Q: The target is a reverse transcriptase domain-containing protein. Its site is a mostly helical surface bearing an aromatic patch and several arginines, and the binder is an antibody Fv.

Target: MLHMPSLDITTSTESPNEAASTGRRKAREFNFEKWNARITDLRKQVEELFEIKYAQAIKAKGPVSVPYPLFQSHVEDLYVEGLPEGIPFRRPSTYGIPRLERILLAKERIRFVIKK

Starting Fv: VH: QVQLQESGPGLVKPSETLSLTCTVSGGSIDLRSYVWGWIRQPPGKGLEWIGSIFFGGYTLYNPSLKSRVTISVDTSKNQFSLKMNSMTAADTAVYYCARSPNYYFDDGPSNEDEEQPYWGQGTLVTVSS VL: QSALTQPPSVSGAPGQRVAISCTGSSANIGPIYTVHWYQQLPRTAPKLLIYGSDLRASGVPDRFSGSQSGTSASLVITGLQPEDEADYFCQSDVNGNAEAVFGTGTKVTVL

Predicted structure:
Amino acid sequence: MLHMPSLDITTSTESPNEAASTGRRKAREFNFEKWNARITDLRKQVEELFEIKYAQAIKAKGPVSVPYPLFQSHVEDLYVEGLPEGIPFRRPSTYGIPRLERILLAKERIRFVIKK
Amino acid sequence: QVQLQESGPGLVKPSETLSLTCTVSGGSIDLRSYVWGWIRQPPGKGLEWIGSIFFGGYTLYNPSLKSRVTISVDTSKNQFSLKMNSMTAADTAVYYCARSPNYYFDDGPSNEDEEQPYWGQGTLVTVSS
Amino acid sequence: QSALTQPPSVSGAPGQRVAISCTGSSANIGPIYTVHWYQQLPRTAPKLLIYGSDLRASGVPDRFSGSQSGTSASLVITGLQPEDEADYFCQSDVNGNAEAVFGTGTKVTVL
Repeated sequence: MLHMPSLDITTSTESPNEAASTGRRKAREFNFEKWNARITDLRKQVEELFEIKYAQAIKAKGPVSVPYPLFQSHVEDLYVEGLPEGIPFRRPSTYGIPRLERILLAKERIRFVIKK
Repeated sequence: QVQLQESGPGLVKPSETLSLTCTVSGGSIDLRSYVWGWIRQPPGKGLEWIGSIFFGGYTLYNPSLKSRVTISVDTSKNQFSLKMNSMTAADTAVYYCARSPNYYFDDGPSNEDEEQPYWGQGTLVTVSS
Repeated sequence: QSALTQPPSVSGAPGQRVAISCTGSSANIGPIYTVHWYQQLPRTAPKLLIYGSDLRASGVPDRFSGSQSGTSASLVITGLQPEDEADYFCQSDVNGNAEAVFGTGTKVTVL
């Protein structure tokens, strides 16, 4: 669980006009670089996981790109089992960090189903 | 379902400060799961992001507006606000507040309605002498 | 912030297909930056159509579809209907959606 800094509205309730008149207090900076690196790494891992599991389902010799649009449009014939509760199947670039981490923890249960 | 409603003056004199409030109903302001933002649209023109407030009380502003914009939240009133100093005629626009999902932290409520952005109806602010 | 580039207008007859391009750069469209699409009817707030580059929002008909490749995205409307006449905006989510970069907008006209 990510421990956030306090959501203390008193940190942000000081008048903007007062801050401007006395020299603007520098806003706290969120470390986007760190979080972008984390989410990029997790998204890569989950995409590789899905490619491996998809390849297994189609009996390919190696990882194969997942045709996400087909899974969106043919849900009765193409779907994924074993995802953690409450996580819809989507392209990994649409998942945030908690979902990506939960998917990786559940990796042994994930399988692609292709009906024929 | 969450609803957002902008309130504030429709007319502002040049050089004065705009103050707008967004009142949130049908849900609480959750700074972790959502990003709470302001967007504007000059009449007949495109959309311009002004700034956002999100988890930890962090803010991020459009660099072209940063020197004169402040966004804040009041959780006891379930509101967040925009202040924009030194208004000019170029700032005449419809101002929208919006809630967007935070793609870093998607562990809040997870039905599709809660994962979609919601926009207020917008409020026209005219800057005129 | 630079806007994403869209054609100013596209048109089609009822039942036809139209496509709207959205062109950015590696700074705002790429592997960690997905593209969303909005429909804006006259005098209304934008309504989300597509999020995550290719996922339809709740209640959006399947004749709307999105895609992303490289530093560009596309919205396709098939089976064009009169109620599709509106403005359409793309938006990239930058930095976990803390920053939004909007497209220049496209007016769709149904002939």

How should I read the results?

A: Every structure and every verdict on binding comes from prediction, not measurement. Binder residues carry VH or VL, target residues have no prefix, and numbering is sequential along each chain. Each mutant is built on and compared with the working design, the best so far.

Q: What does VL N95Q do in CDR-L3?

A: The calculation is indifferent, so asparagine stays. Although the pose shifts, the longer amide still lies against F32 and hydrogen-bonds to N36.

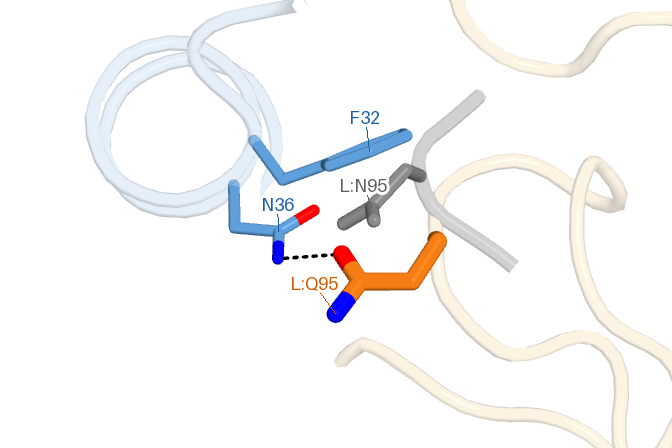
VL N95Q near F32 and N36, with the old side chain gray, the new one orange and target residues blue. These views use one predicted model apiece and draw its polar contacts as dashes; the discussion ignores those that don't recur across predictions.

Q: And VH Y104L, in CDR-H3?

A: It is a poorer predicted binder. Leucine still meets F30, F32 and W35, but loses tyrosine's contact with I39, its hydrogen bond to N36 and its backbone bond with I97. This aromatic patch may need a larger, flatter partner.

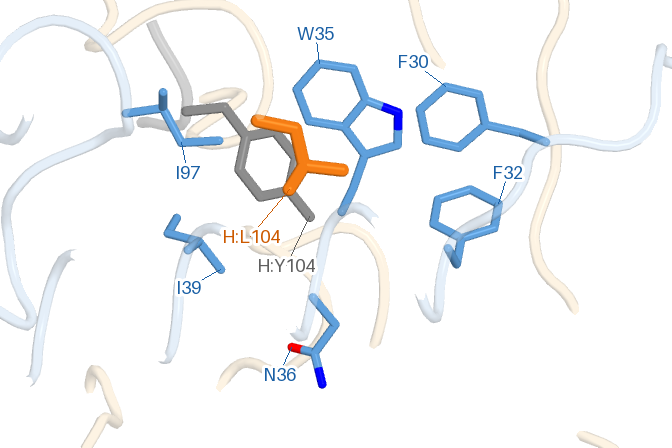
VH Y104L with target F30, F32, W35, N36, I39 and I97.

Q: What about VH F55H, in CDR-H2?

A: Predicted binding is about level, and the mutation is not kept. The more polar ring leaves F30, as does VH F54, while the shifted pose brings VH Y103 against T94, perhaps compensating.

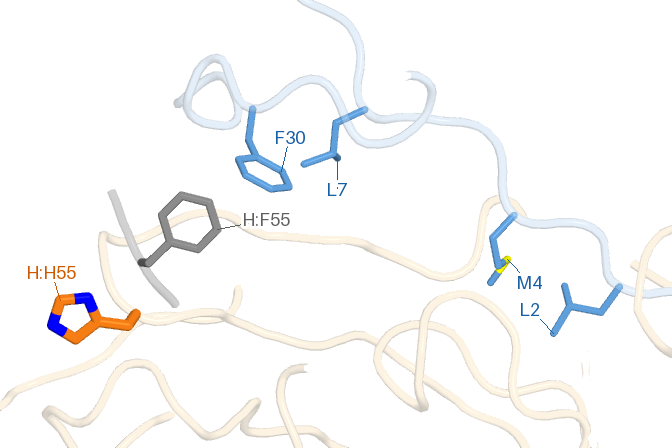
VH F55H with target L2, M4, L7 and F30.

Q: How does VH R32G/F55L fare?

A: The calculation disfavors it. Leucine keeps F30 and adds I9, while the CDR-H1 arginine only grazes M4 and glycine makes no lasting contact. These contacts don't explain the decline.

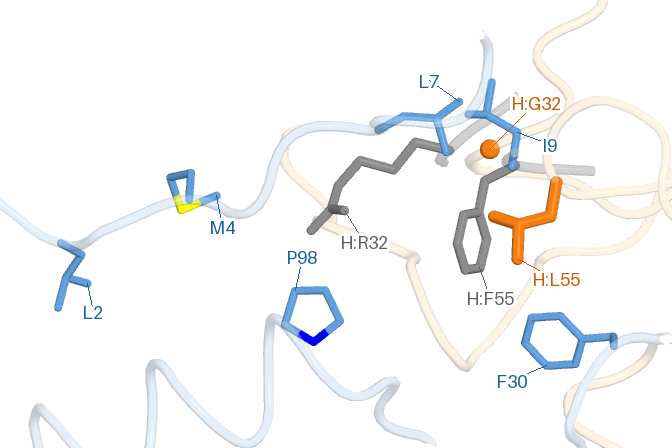
VH R32G/F55L with target residues including M4, I9 and F30.

Q: What happens with VH Y104I?

A: This mutant is disfavored. Like leucine, isoleucine reaches F30, F32 and W35 but gives up I39 and the bonds to N36 and I97. VH F105 also leaves W35. Hydrophobicity alone seems insufficient here.

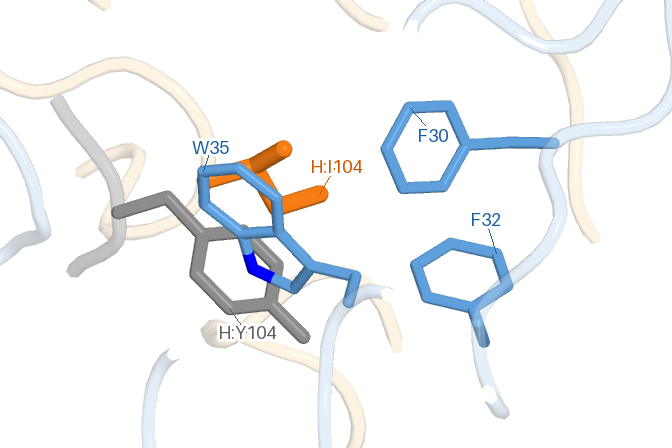
VH Y104I with target F30, F32 and W35, the old binder overlaid on the new pose.

Q: And VH Y61F, in CDR-H2?

A: The prediction hardly moves, so the starting Fv remains the working design. Neither ring touches the target steadily, which may be why the hydroxyl is dispensable.

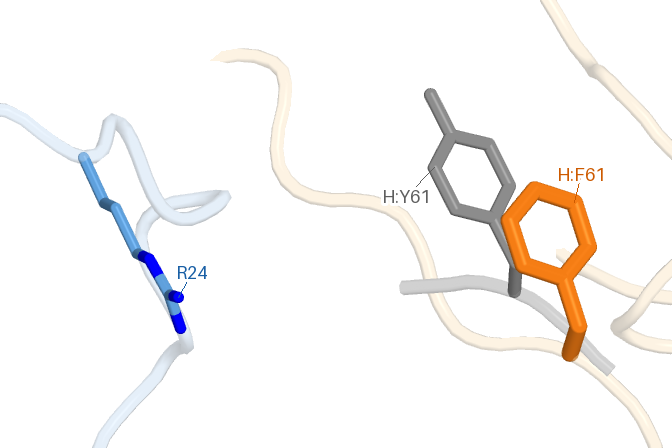
VH Y61F with target R24.

Q: What of VH Y103L/VL L55S, in CDR-H3 and CDR-L2?

A: It comes out about even and is set aside. VH L103 rests on G96 and forms a backbone bond with I97, where tyrosine only brushes the surface. Meanwhile, the small VL serine gives up leucine's packing against Q72, R90 and T94. Gain and loss may cancel.

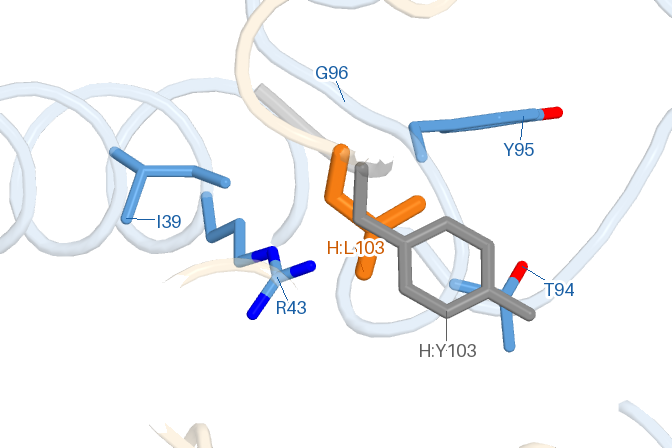
VH Y103L with target I39, R43, T94, Y95 and G96.

Q: How about VH D106L/VL T34N, in CDR-H3 and CDR-L1?

A: This is a better predicted binder and becomes the working design. The aspartate's salt bridge to R99 and bonds to the G96 and R99 backbones disappear, and leucine merely skims P98. However, the backbones of VH G108 and VH P109 now bond to R99, and that of VH S110 to G86. VL N34 trades threonine's packing on S93 for a hydrogen bond to its backbone. The new bonds plausibly outweigh the old, though neither mutation can be credited alone.

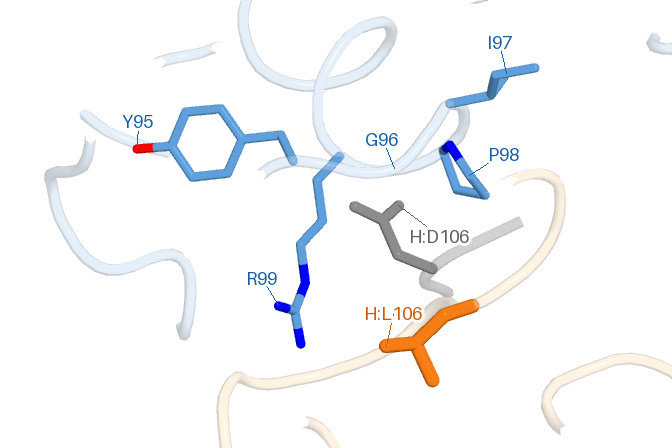
VH D106L with target Y95, G96, I97, P98 and R99.

Q: What does VH Y104F do?

A: The calculation favors it, and it is carried forward. Removing the hydroxyl ends the hydrogen bond to N36, but in a shifted pose the ring packs against N36 and I39 while keeping F30, F32, W35 and I97. Given the leucine and isoleucine results, the patch appears to prefer an aromatic ring, ideally without a polar tip.

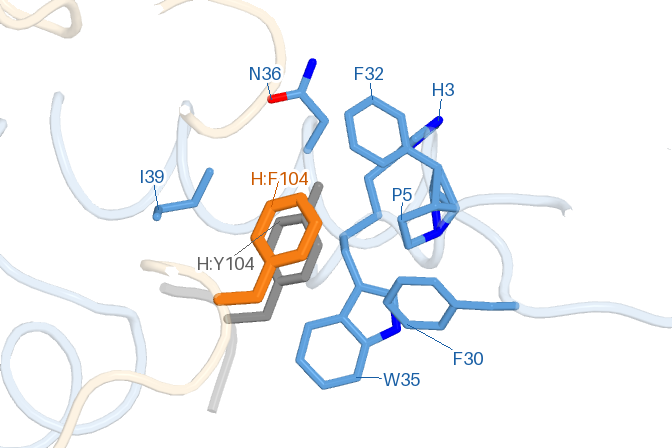
VH Y104F with target residues including F30, F32, W35, N36 and I39.

Q: And VH G108D/VL P31I, in CDR-H3 and CDR-L1?

A: The pair is favored, and both join the working design. Glycine's backbone bond to R99 gives way to aspartate salt bridges with R99 and R102. VL I31 lies along K44 and E47, whereas proline scarcely reaches S93. Either charge pairing or added packing could outweigh the contacts that VH S110 loses.

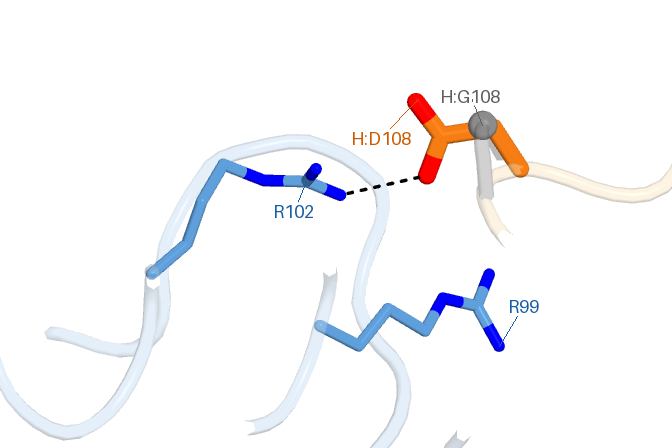
VH G108D with target R99 and R102.

Q: What comes of VH F104M/VL I32E?

A: A far poorer predicted binder. Methionine holds only F32 and W35, losing F30, N36, I39 and I97. The CDR-L1 glutamate keeps isoleucine's contacts with T40 and R43 and swaps packing on K44 for a salt bridge. The missing ring is the likelier cause, though the mutations are not separated.

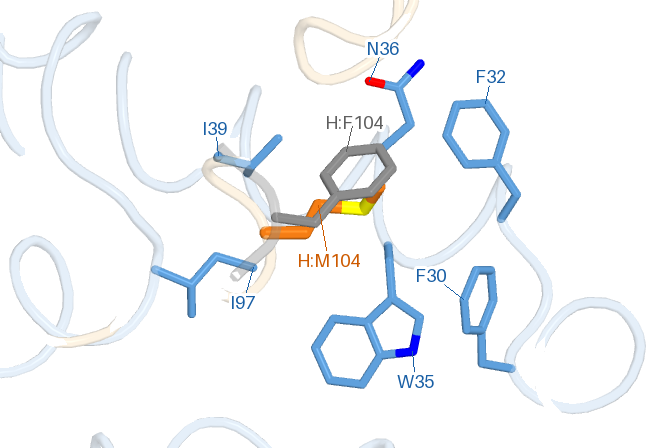
VH F104M with target F30, F32, W35, N36, I39 and I97.

Q: How does VH Y103P/F104Y compare?

A: It is strongly disfavored. Proline keeps the backbone bond with I97 but exchanges T94, Y95 and G96 for I39, while VH Y104 regains the N36 hydrogen bond and loses I39. The pose shifts, and CDR-L1 sheds packing against R43, K44 and E47. Proline's rigidity may compound the cost of restoring the hydroxyl.

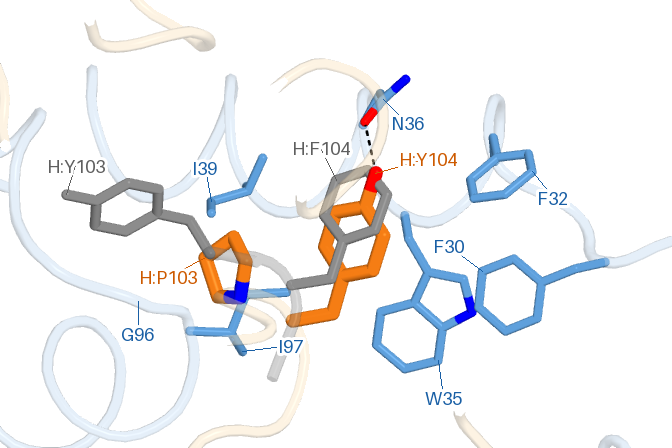
VH Y103P/F104Y with target residues including N36, I39, G96 and I97.

Q: What about VH F55G/L60P, both in CDR-H2?

A: The calculation disfavors this pair. Glycine cannot reproduce the ring's packing on I9 and F30, and proline loses leucine's contact with F32. VH D108 also loses its bridge to R99. Thinner cover over the aromatic patch probably contributes.

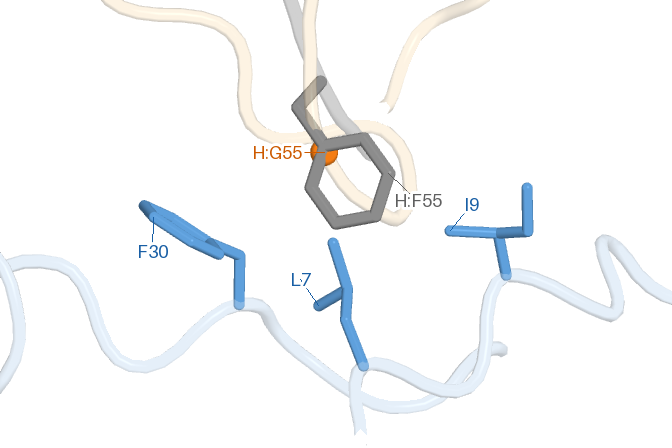
VH F55G with target L7, I9 and F30.

Q: And VL Y33V/N95K, in CDR-L1 and CDR-L3?

A: Predicted binding is far poorer, which the local contacts hardly explain. Valine, like tyrosine, only grazes the target, and lysine still meets F32. The pose shifts, however, separating VH F104 from I97, VL I31 from K44 and VL N97 from R43, so the harm may be indirect.

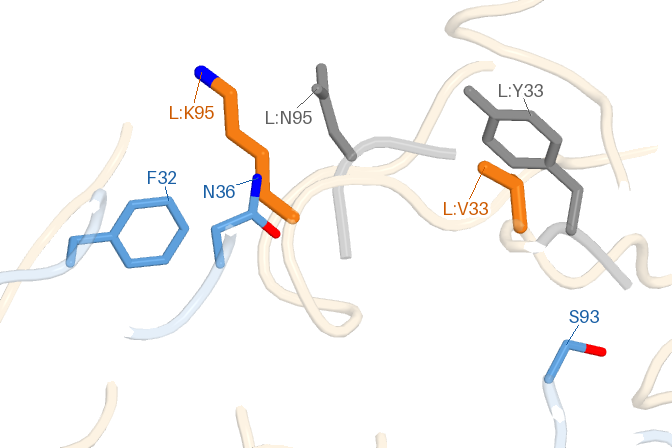
VL Y33V/N95K with target F32, N36 and S93.

Q: Which design is best overall?

A: The one carrying VH Y104F/D106L/G108D and VL P31I/T34N. It is a far better predicted binder than the start, with a confidently modelled interface.

Its sequence: VH: QVQLQESGPGLVKPSETLSLTCTVSGGSIDLRSYVWGWIRQPPGKGLEWIGSIFFGGYTLYNPSLKSRVTISVDTSKNQFSLKMNSMTAADTAVYYCARSPNYFFLDDPSNEDEEQPYWGQGTLVTVSS VL: QSALTQPPSVSGAPGQRVAISCTGSSANIGIIYNVHWYQQLPRTAPKLLIYGSDLRASGVPDRFSGSQSGTSASLVITGLQPEDEADYFCQSDVNGNAEAVFGTGTKVTVL

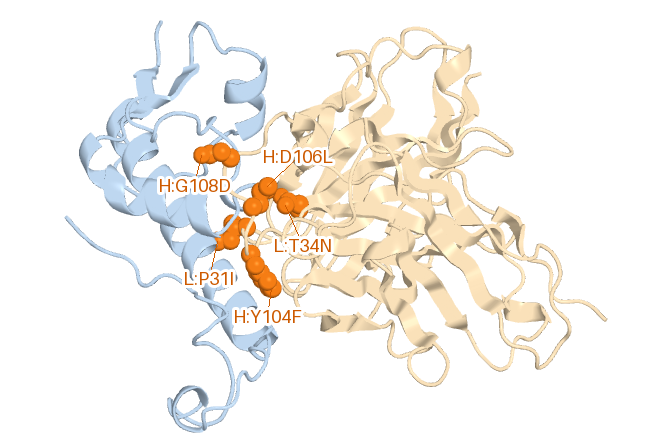
The whole final complex, with the target pale blue, the binder pale orange and side chains that differ from the start as orange spheres.

Q: What does this target want from a binder?

A: The predictions favor phenylalanine at VH 104 against F30, F32, W35 and I39, surrounded by hydrophobic side chains at VH 54, 55, 58, 60 and 105. They favor a design whose acidic VH D107, D108 and E115 face the target's R90, R99 and R102, with the VH 103 backbone bonded to I97. In CDR-L1, that design sets isoleucines at VL 31 and 32 along the helix from T40 to E47, and an amide at VL 34 against S93, though the evidence for these comes from paired mutations.

The predictions argue against nonaromatic side chains at VH 104. Less certainly, since the mutations come in pairs, they also discourage proline at VH 103, stripping side chains from CDR-H2, and lysine at VL 95. An individual hydrogen bond or salt bridge can be given up when packing or other bonds take its place.